The nanobody covered a patch made mostly of β-strands on the N-terminal domain of an ATP synthase F1 delta/epsilon subunit from Bacteroidota. Hydrophobic side chains lay there beside a glutamate and several small polar residues, with loops at the margins.

Target sequence: MKVNIISPEKLVYEGEVTLLQLPGIDGLFQILNNHAAIISVLAKGKIRLVTKDEELFIPINSGVIECSNNIIQILIQ

Starting nanobody: QVQLVESGGGSVQAGGSLRLSCAASGYTDSILAYAWFRQAPGKGDERVAVILTSVGFTNYADSVKGRFTISQDNAKNTVYLQMNSLKPEDTALYYCASASPEGSSPGGLNWGQGTQVTVSS

Predicted complex (target, then binder):
Amino acid sequence: MKVNIISPEKLVYEGEVTLLQLPGIDGLFQILNNHAAIISVLAKGKIRLVTKDEELFIPINSGVIECSNNIIQILIQ
Amino acid sequence: QVQLVESGGGSVQAGGSLRLSCAASGYTDSILAYAWFRQAPGKGDERVAVILTSVGFTNYADSVKGRFTISQDNAKNTVYLQMNSLKPEDTALYYCASASPEGSSPGGLNWGQGTQVTVSS
């Protein structure tokens, strides 16, 4: 999966991940492989990114994920 | 209470244009995204367009690329769908969604009731 995480000021992350775990407003959820379009609001917490080499955590206060065509766009604040 | 109200639907001949509006009201927090969906008779829902409000990122279904444009007026909490070169297969109920911390549906979404678009040949 290709993931772009952006803030209004800058690019925060760009890369390929095998698993993406997100702090949704309804609870923690995961994206492993994307076949459907989704839009979801993110709450305060940490985004967990698993790549082939490592595991990364990005703390956020809020955000939104837009996901289609196996490309993931995340706006954070 | 948060609310989304669509307008601008109607009947038009193929090749024509329509502009849909979706007005958001009652929000006290920021709206992070808007989307337009459509439901044609006998088909499932299709996400037509999306806009991420603070960065202006847009995305479209392949079926409407080059013909439809999503836009916003954040001062009015309003999102638009400009629909050009309309085809009979664009006939559907068009409805908008918002993504915000105040959303009452799963994922922080709110849904409008929809506006009918009918395109005749």

Numbering ran sequentially along each chain, without an antibody scheme. At the outset, the binder's CDR1 rested on target V41, G63 and V64, its CDR2 reached I6, E66, S68 and L75, and its CDR3 met D26, I39 and V41. Framework R47 formed a salt bridge with target E66.

All structures and outcomes here came from computational predictions assessed at the interface, and none was measured. Each step made one or two swaps in the incumbent, the best design up to that point.

## Step 1: A99I and S100Y

In CDR3, A99 had grazed target I39, V41 and V64, and S100 had brushed I25 and V41. With A99I and S100Y, the design ranked far worse than the incumbent. No reliable pose emerged, perhaps because the larger side chains crowded the loop.

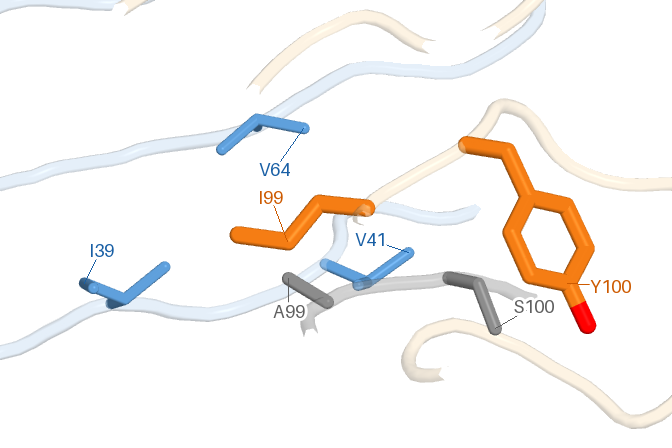
A99I and S100Y near target I39, V41 and V64, with old side chains gray, new ones orange and target residues blue. The close-ups each come from a single predicted structure, whose polar contacts are dashed; the text goes by what most predictions agree on, which may be fewer bonds.

## Step 2: L32A and G108S

L32A shortened a CDR1 leucine that lay against target V41, G63 and V64, while G108S replaced a glycine skimming I25, D26 and V41. Predicted affinity fell sharply, and the binder could not be placed with confidence. Lost hydrophobic packing or a less flexible CDR3 could each have been responsible.

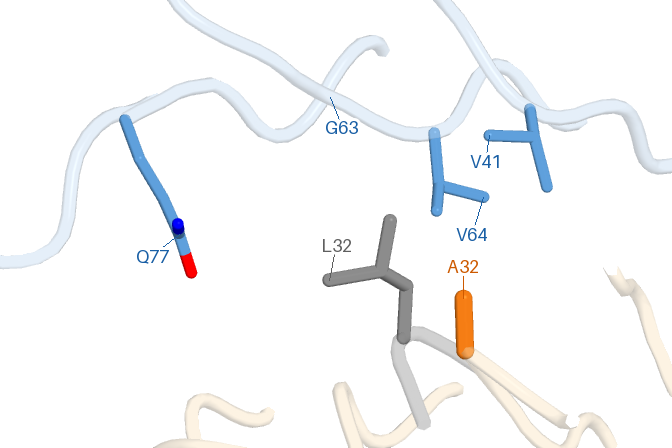
L32A beside target V41, G63, V64 and Q77.

## Step 3: F57Y

F57Y added a hydroxyl to a CDR2 ring that had only lightly touched target Q73. The design ranked higher and became the incumbent. Y57 hydrogen-bonded to target E66 and packed against Q73, suggesting that this polar edge suited an aromatic ring tipped with a donor.

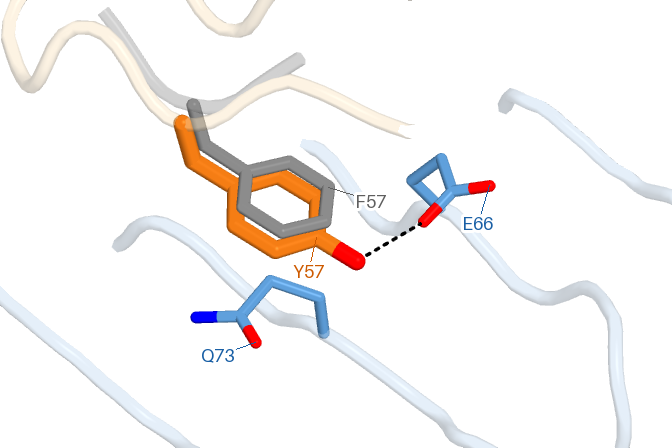
F57Y with target E66 and Q73.

## Step 4: V55T and G107V

V55 had rested on target I6 and L75, and the backbone of G107 had hydrogen-bonded to D26 and the V41 backbone. Together, V55T and G107V scored far below the incumbent. Without a dependable pose the cause stayed open: threonine brought polarity to a greasy contact, and branched valine may have strained CDR3.

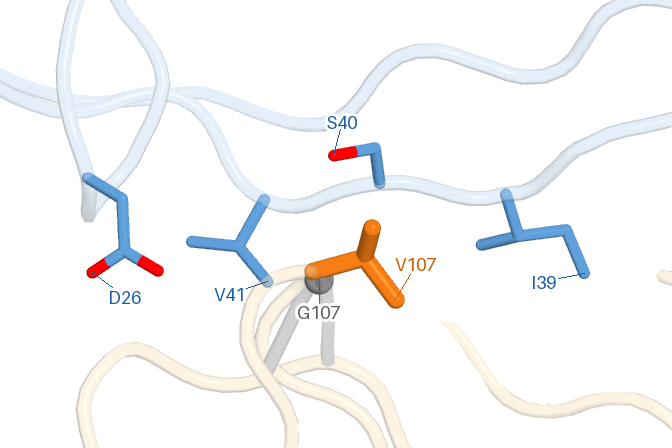
G107V among target D26, I39, S40 and V41.

## Step 5: G107M and G108D

G107M and G108D replaced adjacent glycines, the first bonded to target D26 and V41, the second in glancing contact with I25, D26 and V41. Predicted affinity decreased steeply. D108 hydrogen-bonded to S40 and packed on V41, and binder A33 met V64, but M107 merely skimmed I39, S40 and V41. The new contacts apparently could not replace the lost backbone bonds.

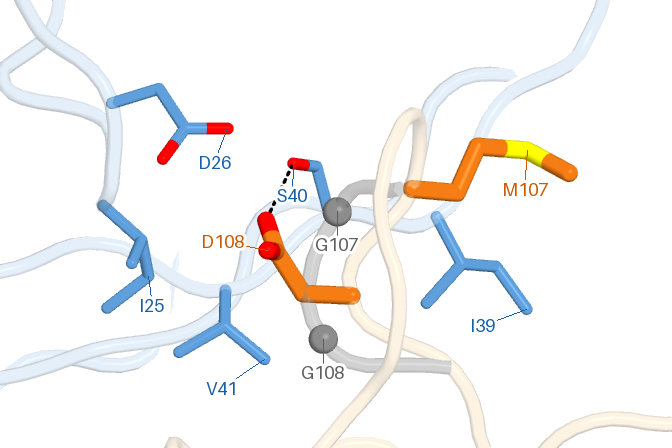
G107M and G108D against target I25, D26, I39, S40 and V41.

## Step 6: L52F

The swap L52F enlarged a CDR2 leucine that had leaned on target L75. Predicted affinity rose, and this design took over as incumbent. F52 spread across V64, E66, Q73 and L75, while binder A33 gained packing on V64. The flat, nonpolar ring probably covered this stretch of strands more fully than leucine had.

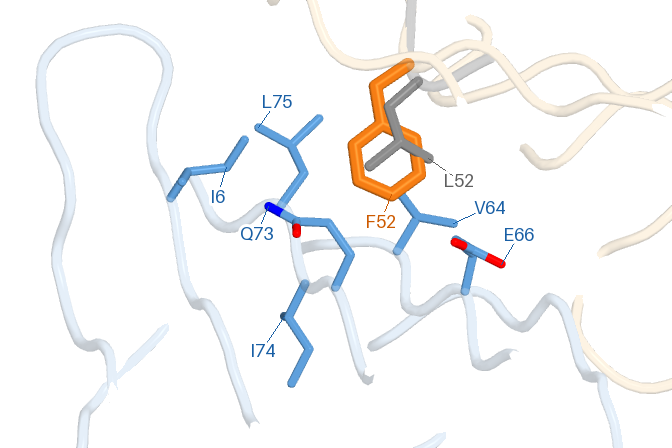
L52F over target I6, V64, E66, Q73, I74 and L75.

## Step 7: F52Y and S100N

F52Y put a hydroxyl on the ring covering target V64, E66, Q73 and L75, and S100N altered a serine at the fringe of V41. The pair ranked much lower. Y52 kept only L75, and N100 remained peripheral. Binder P101 gained V41, but V55 left I6, R47 left I39, and Y57 lost its bond to E66. The hydroxyl may have shifted CDR2, though neither swap was tested alone.

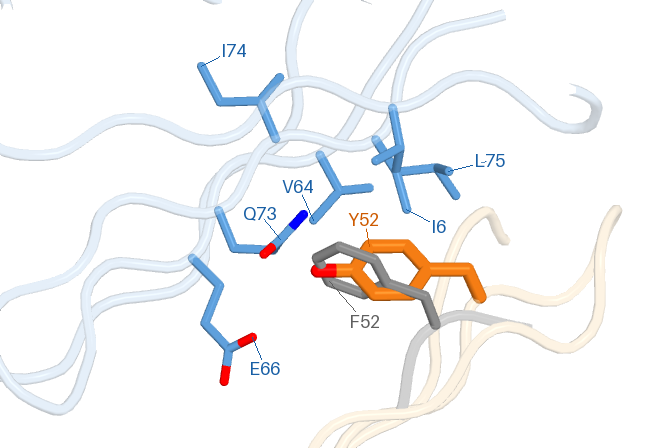
F52Y with target I6, V64, E66, Q73, I74 and L75.

## Step 8: F52K

F52K exchanged the same ring, seated on target V64, E66, Q73 and L75, for a flexible cation. The result scored well below the incumbent. K52 packed on V64 and L75, formed a salt bridge with E66 and hydrogen-bonded to the Q73 backbone. However, binder Y57 gave up E66 for a bond to Q73, and V55 lost I6. The salt bridge seemed to come at the neighbors' expense.

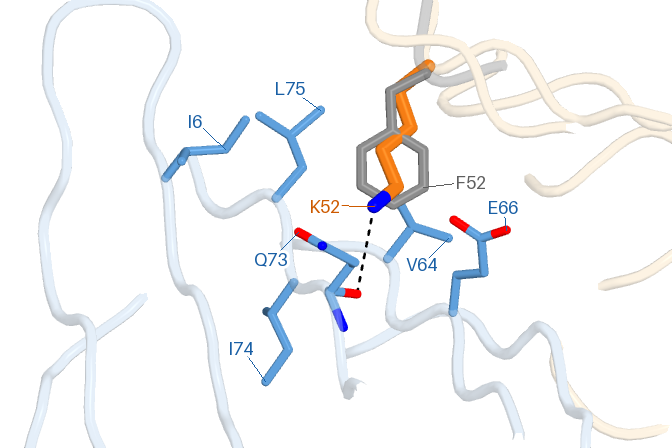
F52K near target I6, V64, E66, Q73, I74 and L75.

## Step 9: F52W

With F52W, a larger aromatic replaced the phenylalanine on target V64, E66, Q73 and L75. There was a large fall in predicted affinity. W52 reached I6, V64, Q73, I74 and L75, and binder P101 met V41, yet V55 lost I6 and Y57 stopped packing on E66. The indole probably took up room its neighbors needed.

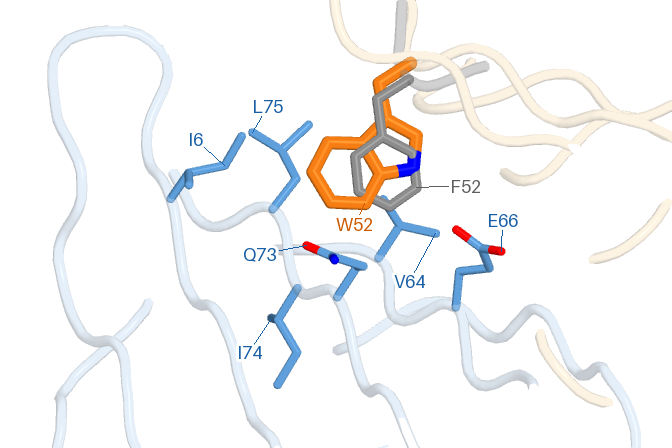
F52W across target I6, V64, E66, Q73, I74 and L75.

## Step 10: G107P

G107P substituted the glycine whose backbone paired with that of target V41. The design ranked worse. P107 packed on I25 and D26, but the V41 bond disappeared, as did binder R47's contact with I39. Proline's rigid ring and lack of an amide hydrogen could both have hindered the pairing.

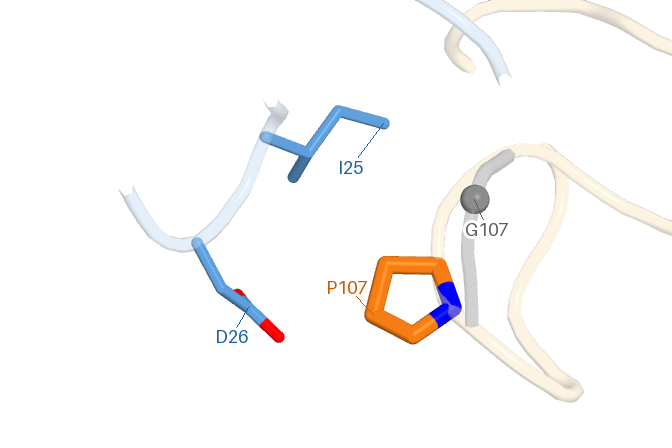
G107P near target I25 and D26, with the old binder laid onto the new pose.

## Step 11: S54R and N59S

S54 had lightly touched target P8, L75 and Q77, and N59 had hydrogen-bonded to E66. After S54R and N59S, predicted affinity was essentially unchanged, so the incumbent stayed. R54 bonded to Q77, S59 preserved the bond to E66, and binder P101 packed on V41. Either both swaps were tolerated or their effects canceled.

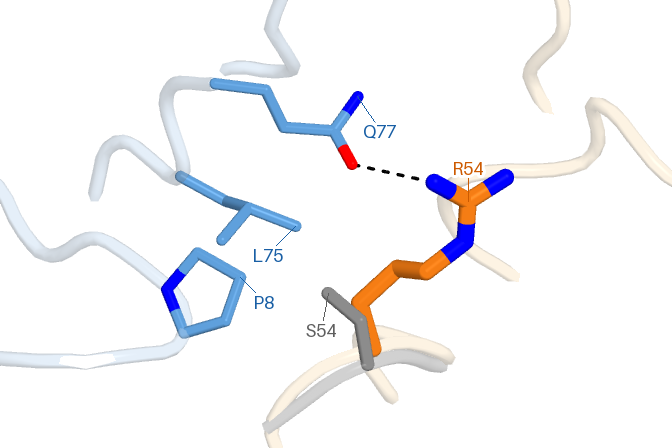
S54R beside target P8, L75 and Q77.

## Step 12: F52H and S100H

F52H and S100H placed histidines where phenylalanine had covered target V64, E66, Q73 and L75 and serine had grazed V41. This variant ranked far lower. H52 retained only V64 and L75, and H100 hardly engaged V41. Binder Y57 gained I6 but lost its E66 bond, while V55 left I6 and R47 left I39. The smaller, polar ring was a plausible cause, though H100 may have contributed.

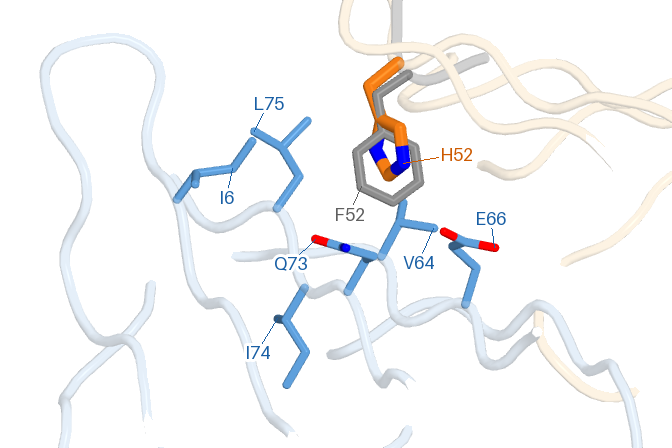
F52H with target I6, V64, E66, Q73, I74 and L75.

## Step 13: A35I and S100R

A35I in CDR1 and S100R in CDR3 enlarged residues in faint contact with target I39 and V41, respectively. Predicted affinity decreased greatly, and no trustworthy pose was found. Those slight contacts did not explain the result, though the added bulk may have disturbed the binder's own loops.

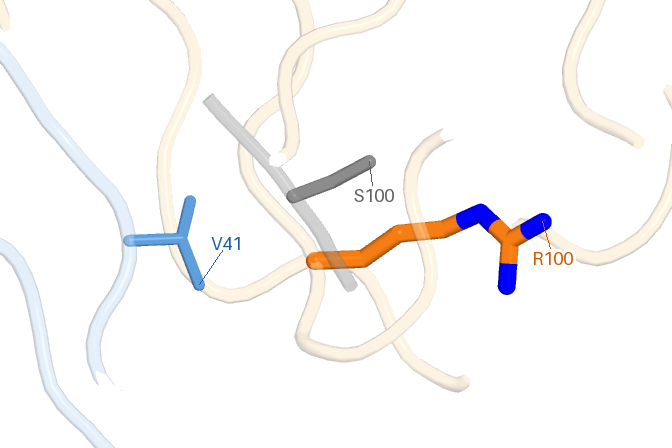
S100R next to target V41.

## Step 14: S54K and G56S

S54K lengthened the serine near target P8, L75 and Q77, while G56S changed a glycine with no consistent target contact. The pair scored above the incumbent and replaced it. K54 packed on L75, presumably through its hydrocarbon stem, and binder P101 met V41. S56 still had no lasting contact but might have steadied CDR2, so the credit could not be divided.

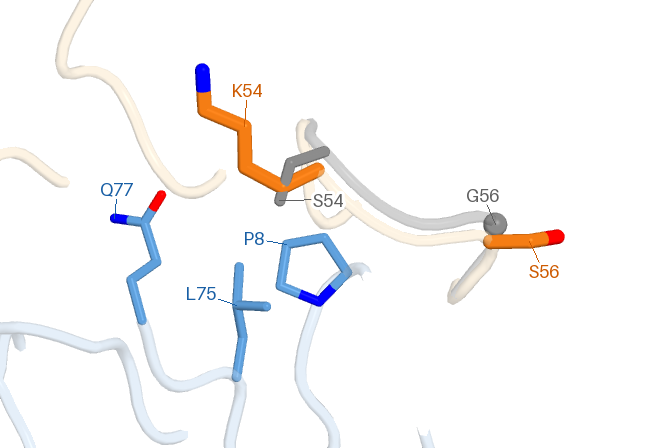
S54K and G56S near target P8, L75 and Q77.

## Step 15: G107R

G107R put a long, charged side chain on the glycine bonded to target D26 and V41. The design ranked about level with the incumbent, which was retained. R107 kept the backbone bond to V41 and packed on I38 and S40, while binder S105 took over bonding to D26. The position could evidently accept bulk when the backbone pairing survived.

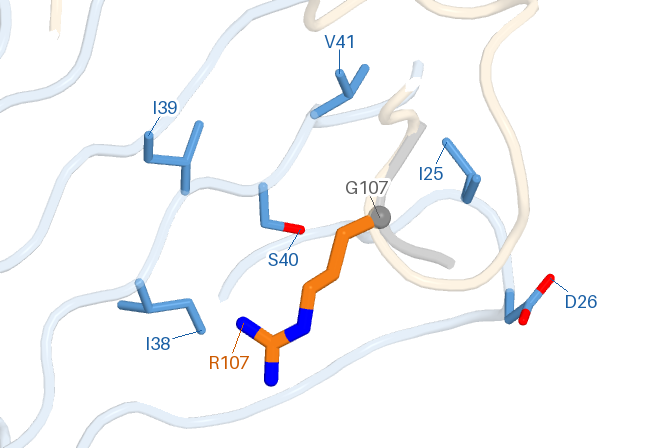
G107R among target I25, D26, I38, I39, S40 and V41.

## Step 16: N59V and S100F

N59V removed an amide that hydrogen-bonded to target E66 and S68, and S100F enlarged the serine bordering V41. Predicted affinity fell a long way, and the pose was uncertain. Valine's side chain could not supply those bonds, although the ring at position 100 may also have hurt.

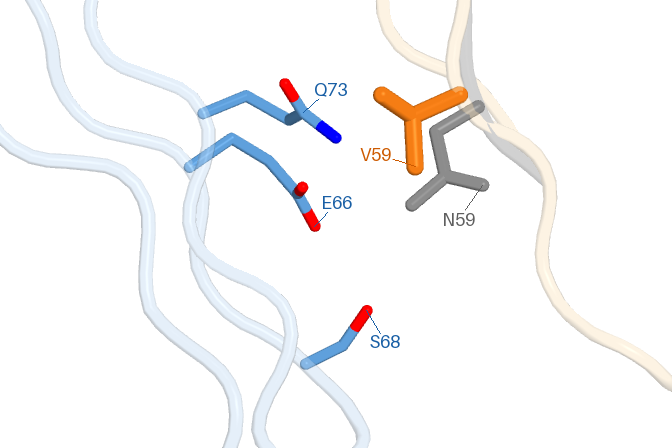
N59V facing target E66, S68 and Q73.

## The resulting design

The best design was the incumbent from step 14, carrying L52F, S54K, G56S and F57Y, all in CDR2. It ranked far better than the start and had a confidently predicted interface.

Final nanobody: QVQLVESGGGSVQAGGSLRLSCAASGYTDSILAYAWFRQAPGKGDERVAVIFTKVSYTNYADSVKGRFTISQDNAKNTVYLQMNSLKPEDTALYYCASASPEGSSPGGLNWGQGTQVTVSS

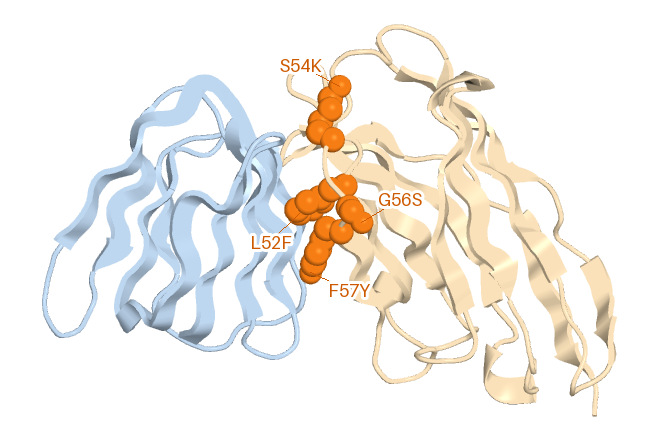
The whole final complex, with the target pale blue, the binder pale orange and side chains differing from the start as orange spheres.

## What the target asked of a binder

The predictions favored nonpolar cover of the right size over target I6, I39, V41, V64 and L75. Phenylalanine suited binder position 52 best, flanked by V55 on I6 and L75. L32, A33, F37, V50 and P101 extended the packing, and K54, introduced with S56, added to it.

Around target E66 and S68, they favored hydrogen-bond donors: R47 with its salt bridge, tyrosine at 57 and a polar residue at 59. At binder position 107, the backbone bond to target V41 appeared to matter more than side-chain size, since glycine and arginine both kept it and ranked alike.

The predictions argued against lysine or tryptophan at 52 and proline at 107. Tyrosine or histidine at 52, and every replacement tried for S100 or G108, also fared poorly, though only in paired swaps. New contacts tended to disappoint when they came at the cost of those the neighboring residues already made.